# A helical minibinder on the strands of a Bdellovibrio beta-barrel protein

The surface this binder covers is a largely hydrophobic stretch of beta strands, with a short polar loop at one edge. It belongs to an outer membrane protein beta-barrel domain-containing protein from Bdellovibrio, and the sequence shown may be a single domain.

Target sequence: MKKFIGTLAMAIGFSCAAQASYVSYDLSGSAGSRDGESYSEIHLGLNYFPVNWFNWRNSIFTQFGSQINTVYGLDTAGLFNYEMYNSSRTLGIELYAGPGLRFASENSNAAFGVAGITFGLGGLRIGGGVQQFQYFEDRKDKNDFTLNKSETQYFITLSGGGSF

Starting binder, 83 residues: HHHDEEEVAELEEELKNLKKLRDFLAIIAIALAEAAKYFIDKARNGEPVSKGAFRITVDTFHIVLYMYTEVNKQYEEVKRRLQ

Modelled complex:
Amino acid sequence: MKKFIGTLAMAIGFSCAAQASYVSYDLSGSAGSRDGESYSEIHLGLNYFPVNWFNWRNSIFTQFGSQINTVYGLDTAGLFNYEMYNSSRTLGIELYAGPGLRFASENSNAAFGVAGITFGLGGLRIGGGVQQFQYFEDRKDKNDFTLNKSETQYFITLSGGGSF
Amino acid sequence: HHHDEEEVAELEEELKNLKKLRDFLAIIAIALAEAAKYFIDKARNGEPVSKGAFRITVDTFHIVLYMYTEVNKQYEEVKRRLQ
């Protein structure tokens, strides 16, 4: 009993010391292709890392493009996260992937999966990735044509932010 | 067995992290070069090539090479301090 409690206490202490939780925020812009058509998004995001390899990301966003009605909404995602940075955190990379949910106008409620990479350069992060959406409802473009319920987005991002 | 040992351990950990980052950036650079070659080969064969995808590949390659160079400078500086 005491040996198990001591081992558990060391595991908890090690986890706290090695993987302390934190919160960060960012403002990001992204642009890309959605089933072959251009789009852009702007996100204001909060990242909660209960451990250094998992990010519960919540963001409010707007999506716009020449062929689509403007969308406003909220994304919430659980992202597995791996980063490599120098000690000053001025140069590094981040890999992330995970599922999420979108709650948005224009019938744009969806489940999604996302995977991406960012390159950290001082206070800026430049990145890109892929996001697969499964929309729950029929959507229409600006010309009243029905959009696909299954949609792949390829994107690039530019972002900046800070930590609490 | 005091302050100096801690400094060496910190520098050795930093060296390990810088080497890991540098080596991974090199792998990314090689993959981007291969992707760029793929687009060039498609264009040479008369196949359609996304102009945006090619530009992103080349621009990202340039960024990754810059990052590789800067990380390697830091790696060599830490290595020198440990000698």
């Amino acid at each position: 009993m005491k040996k198990f409690i001591g081992t558990l206490a060391m595991a908890i202490g090690f986890s706290c010391a090695a993987q302390a939780s934190y919160v960060s925020y960012d403002l990001s812009g992204s642009a890309g292709s959605r089933d072959g058509e251009s789009y852009s998004e702007i996100h204001l995001g909060l990242n909660y890392f209960p451990v250094n390899w998992f990010n519960w990301r919540n963001s409010i966003f707007t999506q716009f493009g020449s062929q689509i009605n403007t969308v406003y909404g909220l994304d919430t995602a659980g992202l597995f996260n791996y980063e490599m940075y120098n000690s000053s955190r001025t140069l590094g990379i981040e890999l992330y992937a995970g599922p999420g949910l979108r709650f948005a106008s224009e019938n744009s409620n969806a489940a999604f999966g996302v995977a991406g990479i960012t390159f950290g350069l001082g206070g800026l992060r430049i990145g890109g990735g892929v996001q697969q959406f499964q929309y729950f409802e029929d959507r229409k473009d600006k010309n009243d044509f029905t959009l696909n319920k299954s949609e792949t987005q390829y994107f690039i991002t530019l972002s900046g932010g800070g930590s609490f | 067995h005091h302050h100096d040992e801690e400094e060496v351990a910190e520098l050795e950990e930093e060296l390990k992290n810088l080497k890991k980052l540098r080596d991974f950036l090199a792998i990314i650079a090689i993959a981007l070069a291969e992707a760029a070659k793929y687009f060039i080969d498609k264009a040479r064969n008369g196949e359609p090539v996304s102009k945006g995808a090619f530009r992103i590949t080349v621009d990202t390659f340039h960024i990754v090479l810059y990052m590789y160079t800067e990380v390697n400078k830091q790696y060599e500086e830490v290595k020198r301090r440990l000698q």

All structures and effects on binding here are computed predictions, not measurements.

Two binder helices form the starting interface. On helix 1, L21, F24, L25 and I28 cover a patch running from target M84 through I93 to F119. On helix 2, T60, V64 and M67 gather around target F119, while I56 reaches target I156. Binder E14 and Q74 hydrogen-bond to the target loop, at S87 and N86 respectively. Each round is compared with the working design, meaning the best one up to that point.

## The strand face and the neighboring loop

Under I56Y+E70F, the predicted affinity moves sharply downward. Binder I56 originally rests against target I156, and binder E70 only grazes target L91. The variant cannot be placed reliably, so its contacts are unknown. Aromatic rings might seem suited to such greasy partners, but one or both may be too bulky here.

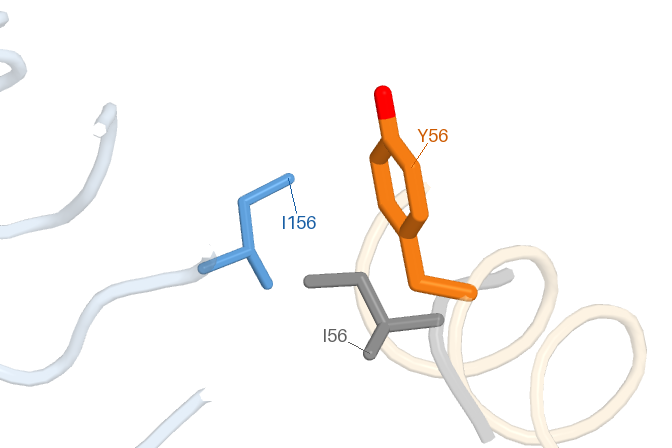
I56Y near target I156, overlaid on the earlier pose, with the old side chain gray, the new one orange and the target residue blue. Only one of the repeated predictions is pictured each time, with dashes for its possible hydrogen bonds; some don't hold up in repeat predictions, and the text doesn't count them.

Grafting E14N+M67Y onto the working design greatly loosens its modelled grip. Beforehand, binder E14 hydrogen-bonds to target S87, and binder M67 lies across target G92, F119 and L121. Afterward, no dependable binding mode emerges. Asparagine may be too short to reach the loop, or a rigid tyrosine may fail to follow a surface that flexible methionine fits.

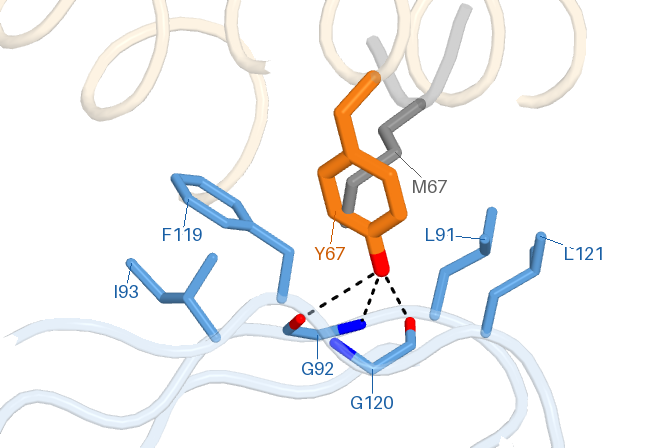
M67Y among target L91, G92, I93, F119, G120 and L121.

After E14S+T60W, the binder is expected to hold the target far more loosely than the working design does. The substitutions alter the partners of target S87 and F119, and the complex becomes uncertain. Serine has much less reach than glutamate, and tryptophan needs much more room than threonine, so either could be responsible. The starting sequence remains the working design.

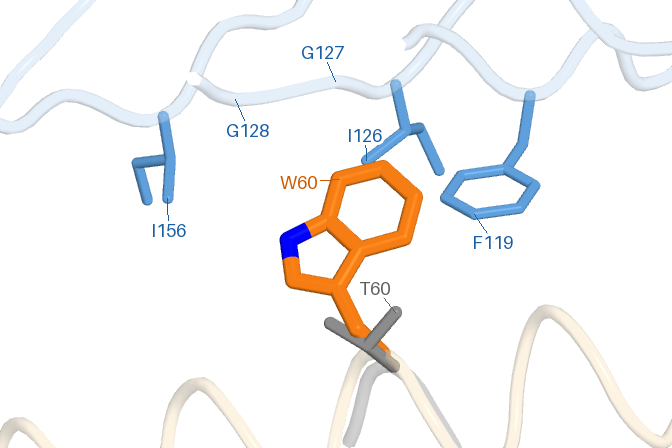
T60W overlaid on the earlier pose, near target F119, I126, G127 and I156.

With F24N+I28S applied, predicted binding is enhanced, and both substitutions are carried forward. Binder F24 touches target M84, I93 and L95, whereas N24 keeps only M84. Binder S28 still meets target F119, as the isoleucine does. Nearby, binder K20 gains a hydrogen bond to target Y82 and contact with M84, and binder L25 now reaches target F119. Binder M67 loses target L121.

Trading hydrophobic side chains for smaller polar ones usually costs binding on a surface like this. The new contacts suggest that reduced bulk lets helix 1 settle differently and engage through neighboring residues, although neither substitution can be credited alone.

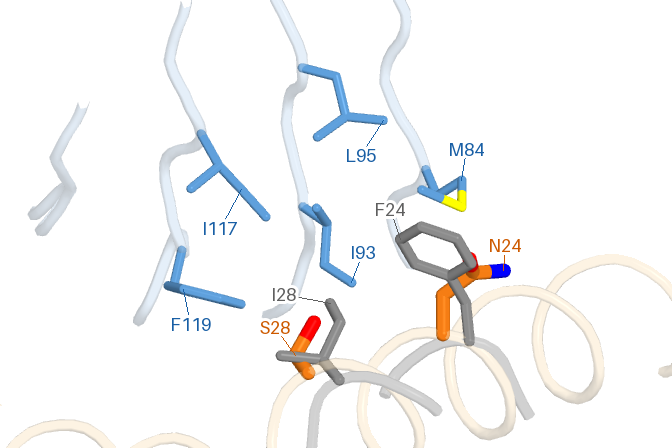
F24N+I28S with target M84, I93, L95, I117 and F119.

The computed outcome of E14F+L25F is a large loss of binding. In the working design, binder E14 bonds to target S87 and binder L25 bridges target I93 and F119; the variant has no trustworthy placement. A phenylalanine side chain cannot supply that hydrogen bond, and a ring at position 25 may crowd the strands.

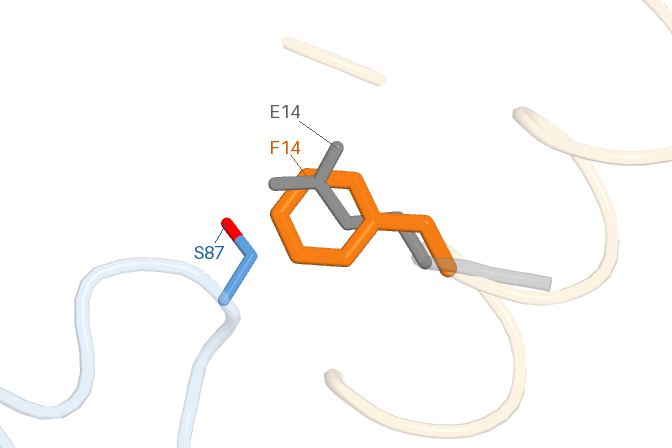
E14F beside target S87, overlaid on the earlier pose.

## The strands beneath helix 2

Under I56A+T60I, the predicted affinity moves upward, and the pair joins the working design. Binder A56 keeps the contact with target I156 despite its smaller size. Binder T60, which by now only brushes target F119, gives way to an isoleucine that sits against both F119 and I126. Binder I63 also picks up target I126.

Isoleucine retains threonine's branched shape but is longer and lacks the hydroxyl, which plausibly suits this nonpolar patch. Alanine one turn away may give the helix room to approach. The round does not separate these effects.

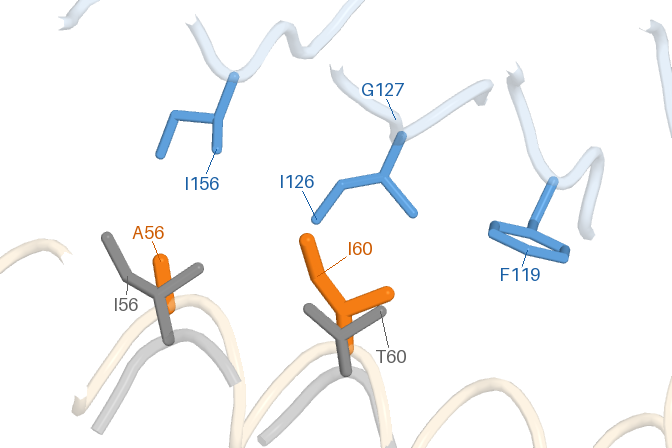
I56A+T60I with target F119, I126, G127 and I156.

Grafting M67I+E70N onto the working design is predicted to loosen its grip severely. Binder M67 at this stage covers target L91, G92 and F119, while I67 keeps L91 and F119 but exchanges G92 for L121. Binder position 70 skims target L91 either way. Glycine leaves a low spot on a strand, which slender methionine may fill better than a branched residue. Still, these modest contact changes do not fully explain so large a drop.

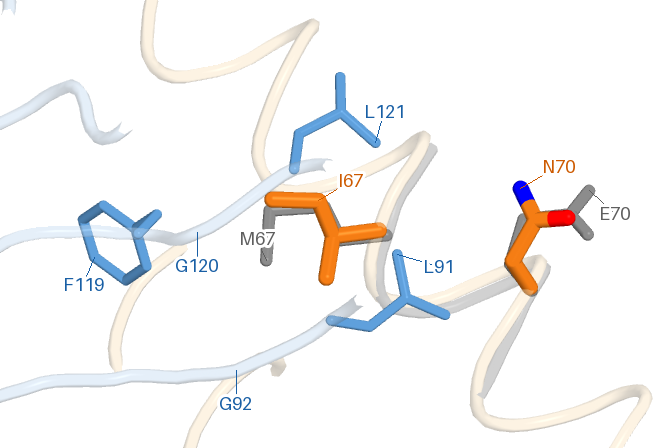
M67I+E70N with target L91, G92, F119, G120 and L121.

After E14L+V64L, the modelled binder holds on much more loosely than the working design does. The original residues provide the hydrogen bond to target S87 and a contact with target F119, and no convincing complex forms with their replacements. Leucine at 14 has no polar group to offer the loop. At 64 it preserves the hydrophobic character, but even one extra carbon may overfill the space.

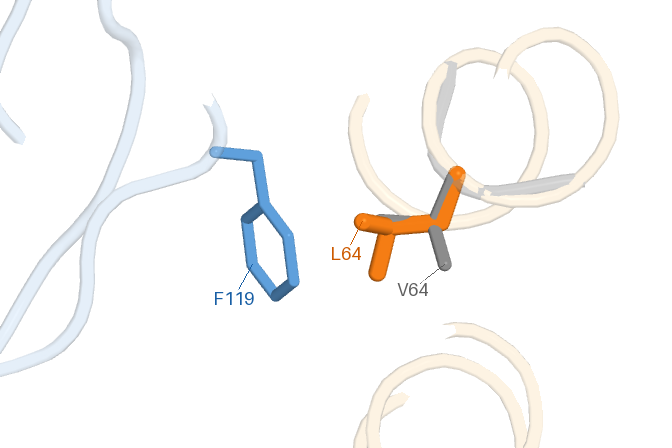
V64L beside target F119, overlaid on the earlier pose.

## The periphery of the binder

With H3Y+K51E applied, binding is predicted to be roughly maintained. Neither binder position makes a lasting contact with the target, before or after. That probably explains why a different ring near the start of helix 1 and a charge reversal on helix 2 pass with little effect. The pair is not kept.

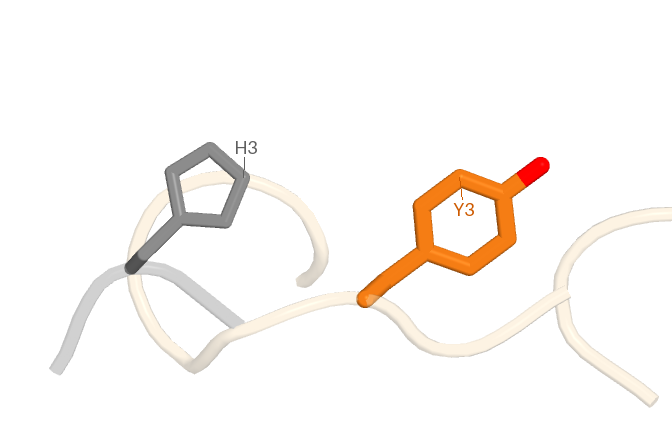
H3Y, with the old binder overlaid on the new pose and no target residue close enough to draw.

The expected outcome of E12K+E77D is no real change in binding. One substitution reverses a charge on helix 1 and the other shortens an acidic side chain on helix 2. Old and new residues alike lack a steady target partner, and the working design stays as it is.

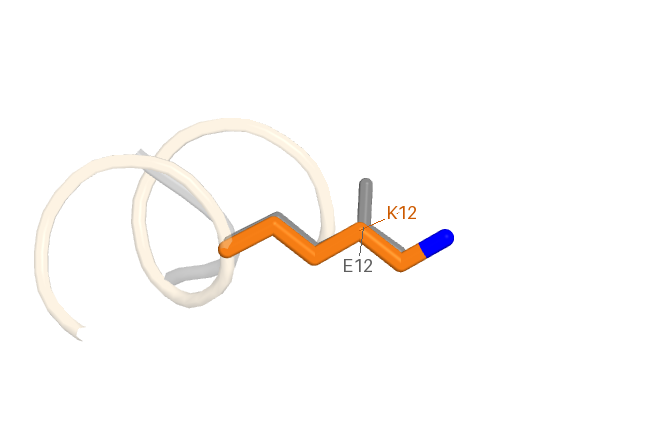
E12K on the binder, with no target residue near enough to show.

Under E12K+R81K, the computed affinity hardly moves. The same charge reversal now accompanies a swap that preserves positive charge near the binder's C terminus. Again, neither position engages the target consistently in either form, and neither substitution is adopted. Together, the two rounds suggest that the charge at binder position 12 matters little.

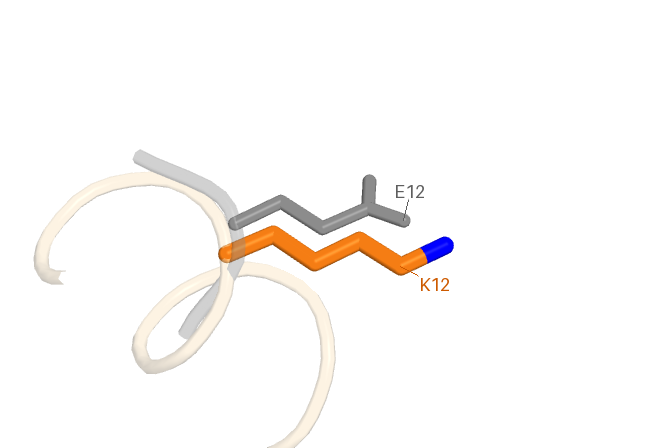
The E12K substitution, with no target residue within drawing range.

## The central patch and its edges

Grafting S28L+V71Q onto the working design drastically weakens its predicted grip. Binder S28 lies against target F119 and binder V71 against target L91, but the variant finds no well-defined position. Leucine restores bulk where an earlier gain involved removing it, and glutamine brings a polar amide to a hydrophobic contact. Either is a plausible cause.

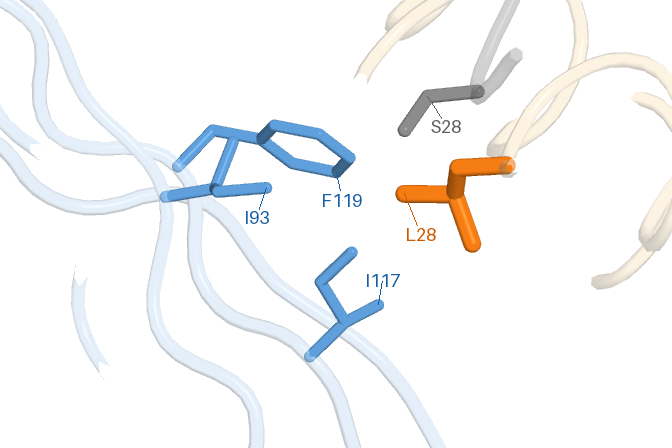
S28L with target I93, I117 and F119.

After L21F+L25M, the binder is expected to hold on far less tightly than the working design does. Binder L21 nestles among target M84, Y85, G92 and I93, with binder L25 alongside on target I93 and F119. Both replacements are hydrophobic, yet the binding mode becomes unresolved. This suggests that shape matters here as well as greasiness, with leucine fitting at least one site better than its replacement.

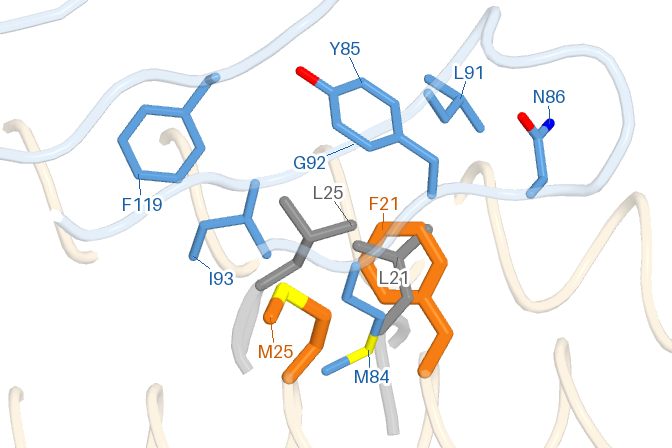
L21F+L25M among target M84, Y85, G92, I93 and F119.

With E14A+Q74H applied, modelled binding is greatly reduced. This round alters both binder residues that hydrogen-bond to the target loop, E14 at target S87 and Q74 at target N86, and leaves no reliable structure to inspect. Alanine cannot replace the first bond, and histidine may lack the geometry for the second. These polar links may help fix the binder's register on an otherwise greasy surface.

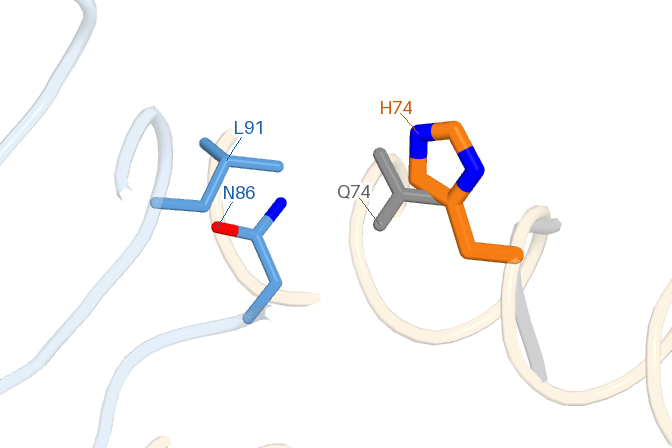
Q74H near target N86 and L91, overlaid on the earlier pose.

The predicted outcome of K20P+S28I is a steep loss of binding. Binder K20 bonds to target Y82 and leans on M84, whereas P20 loses the bond and scarcely reaches M84. The restored binder I28 still touches target F119. Across the interface, binder M67 regains target L121, but binder I60 loses target F119 and I126. Proline may distort helix 1, or the extra bulk at 28 may shift how both helices sit.

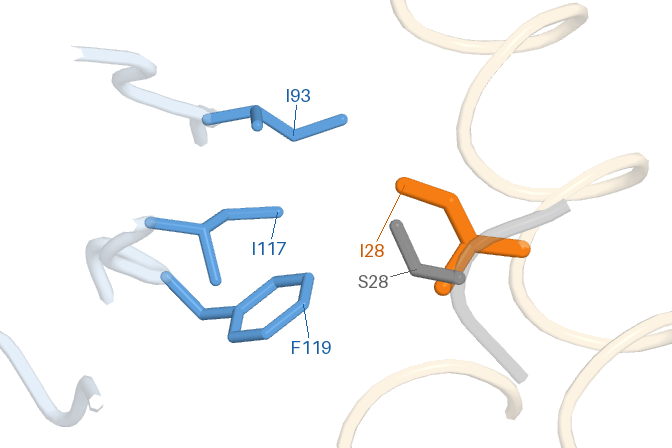
S28I with target I93, I117 and F119.

Under A56L+E70D, the computed affinity falls a long way. Binder L56 contacts target I156 as alanine does, binder D70 meets target L91 more fully than glutamate does, and binder E14 adds packing against target S87. However, binder I60 loses target F119 and binder I63 loses target I126. The larger residue at 56 may prop helix 2 away from the strands, at a cost the added edge contacts cannot repay. Aspartate's poor fit to helices could also contribute.

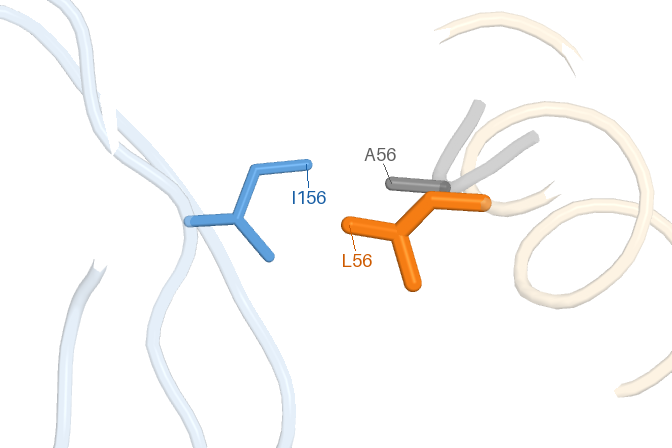
A56L beside target I156.

## The interface as a whole

The best design overall carries F24N+I28S+I56A+T60I. It is predicted to bind far better than the starting sequence, and its interface is modelled with confidence.

Final binder: HHHDEEEVAELEEELKNLKKLRDNLAISAIALAEAAKYFIDKARNGEPVSKGAFRATVDIFHIVLYMYTEVNKQYEEVKRRLQ

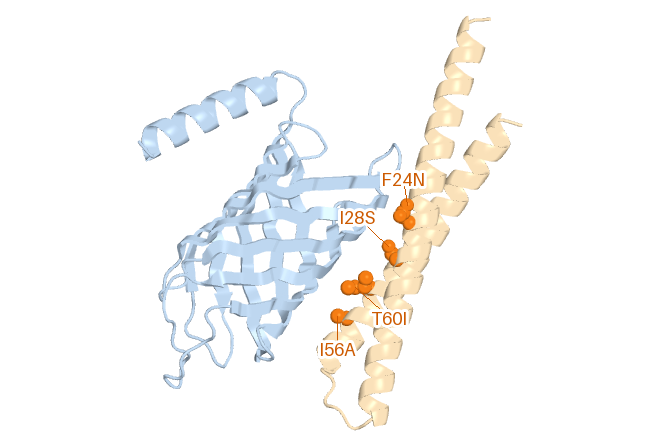
The whole final complex, with the target pale blue, the binder pale orange and side chains that differ from the start as orange spheres.

The predictions favor medium-sized, nonaromatic hydrophobic side chains over the middle of the strands. Binder L21 and L25 cover the region around target I93, binder I60, I63 and V64 cover the patch formed by target F119 and I126, and binder M67 lies over target G92. Binder V71 and Y66 extend this surface to target L91 and L121, respectively. Beside that core, the favored residues are compact: N24, S28 and A56.

At the rim, the predictions favor long polar side chains, with binder E14, K20 and Q74 bonding to target S87, Y82 and N86, respectively. Every round that replaces E14 fares far worse, although all substitutions come in pairs, so the importance of any single position remains an inference. Binder positions 3, 12, 51, 77 and 81 appear tolerant of the changes tried.

The predictions argue against adding aromatic rings to the contact face, restoring bulk at binder positions 28 or 56, placing proline within a helix, or giving up the hydrogen bonds at the rim. They favor a close-fitting hydrophobic core with small neighbors and polar anchors at its edge.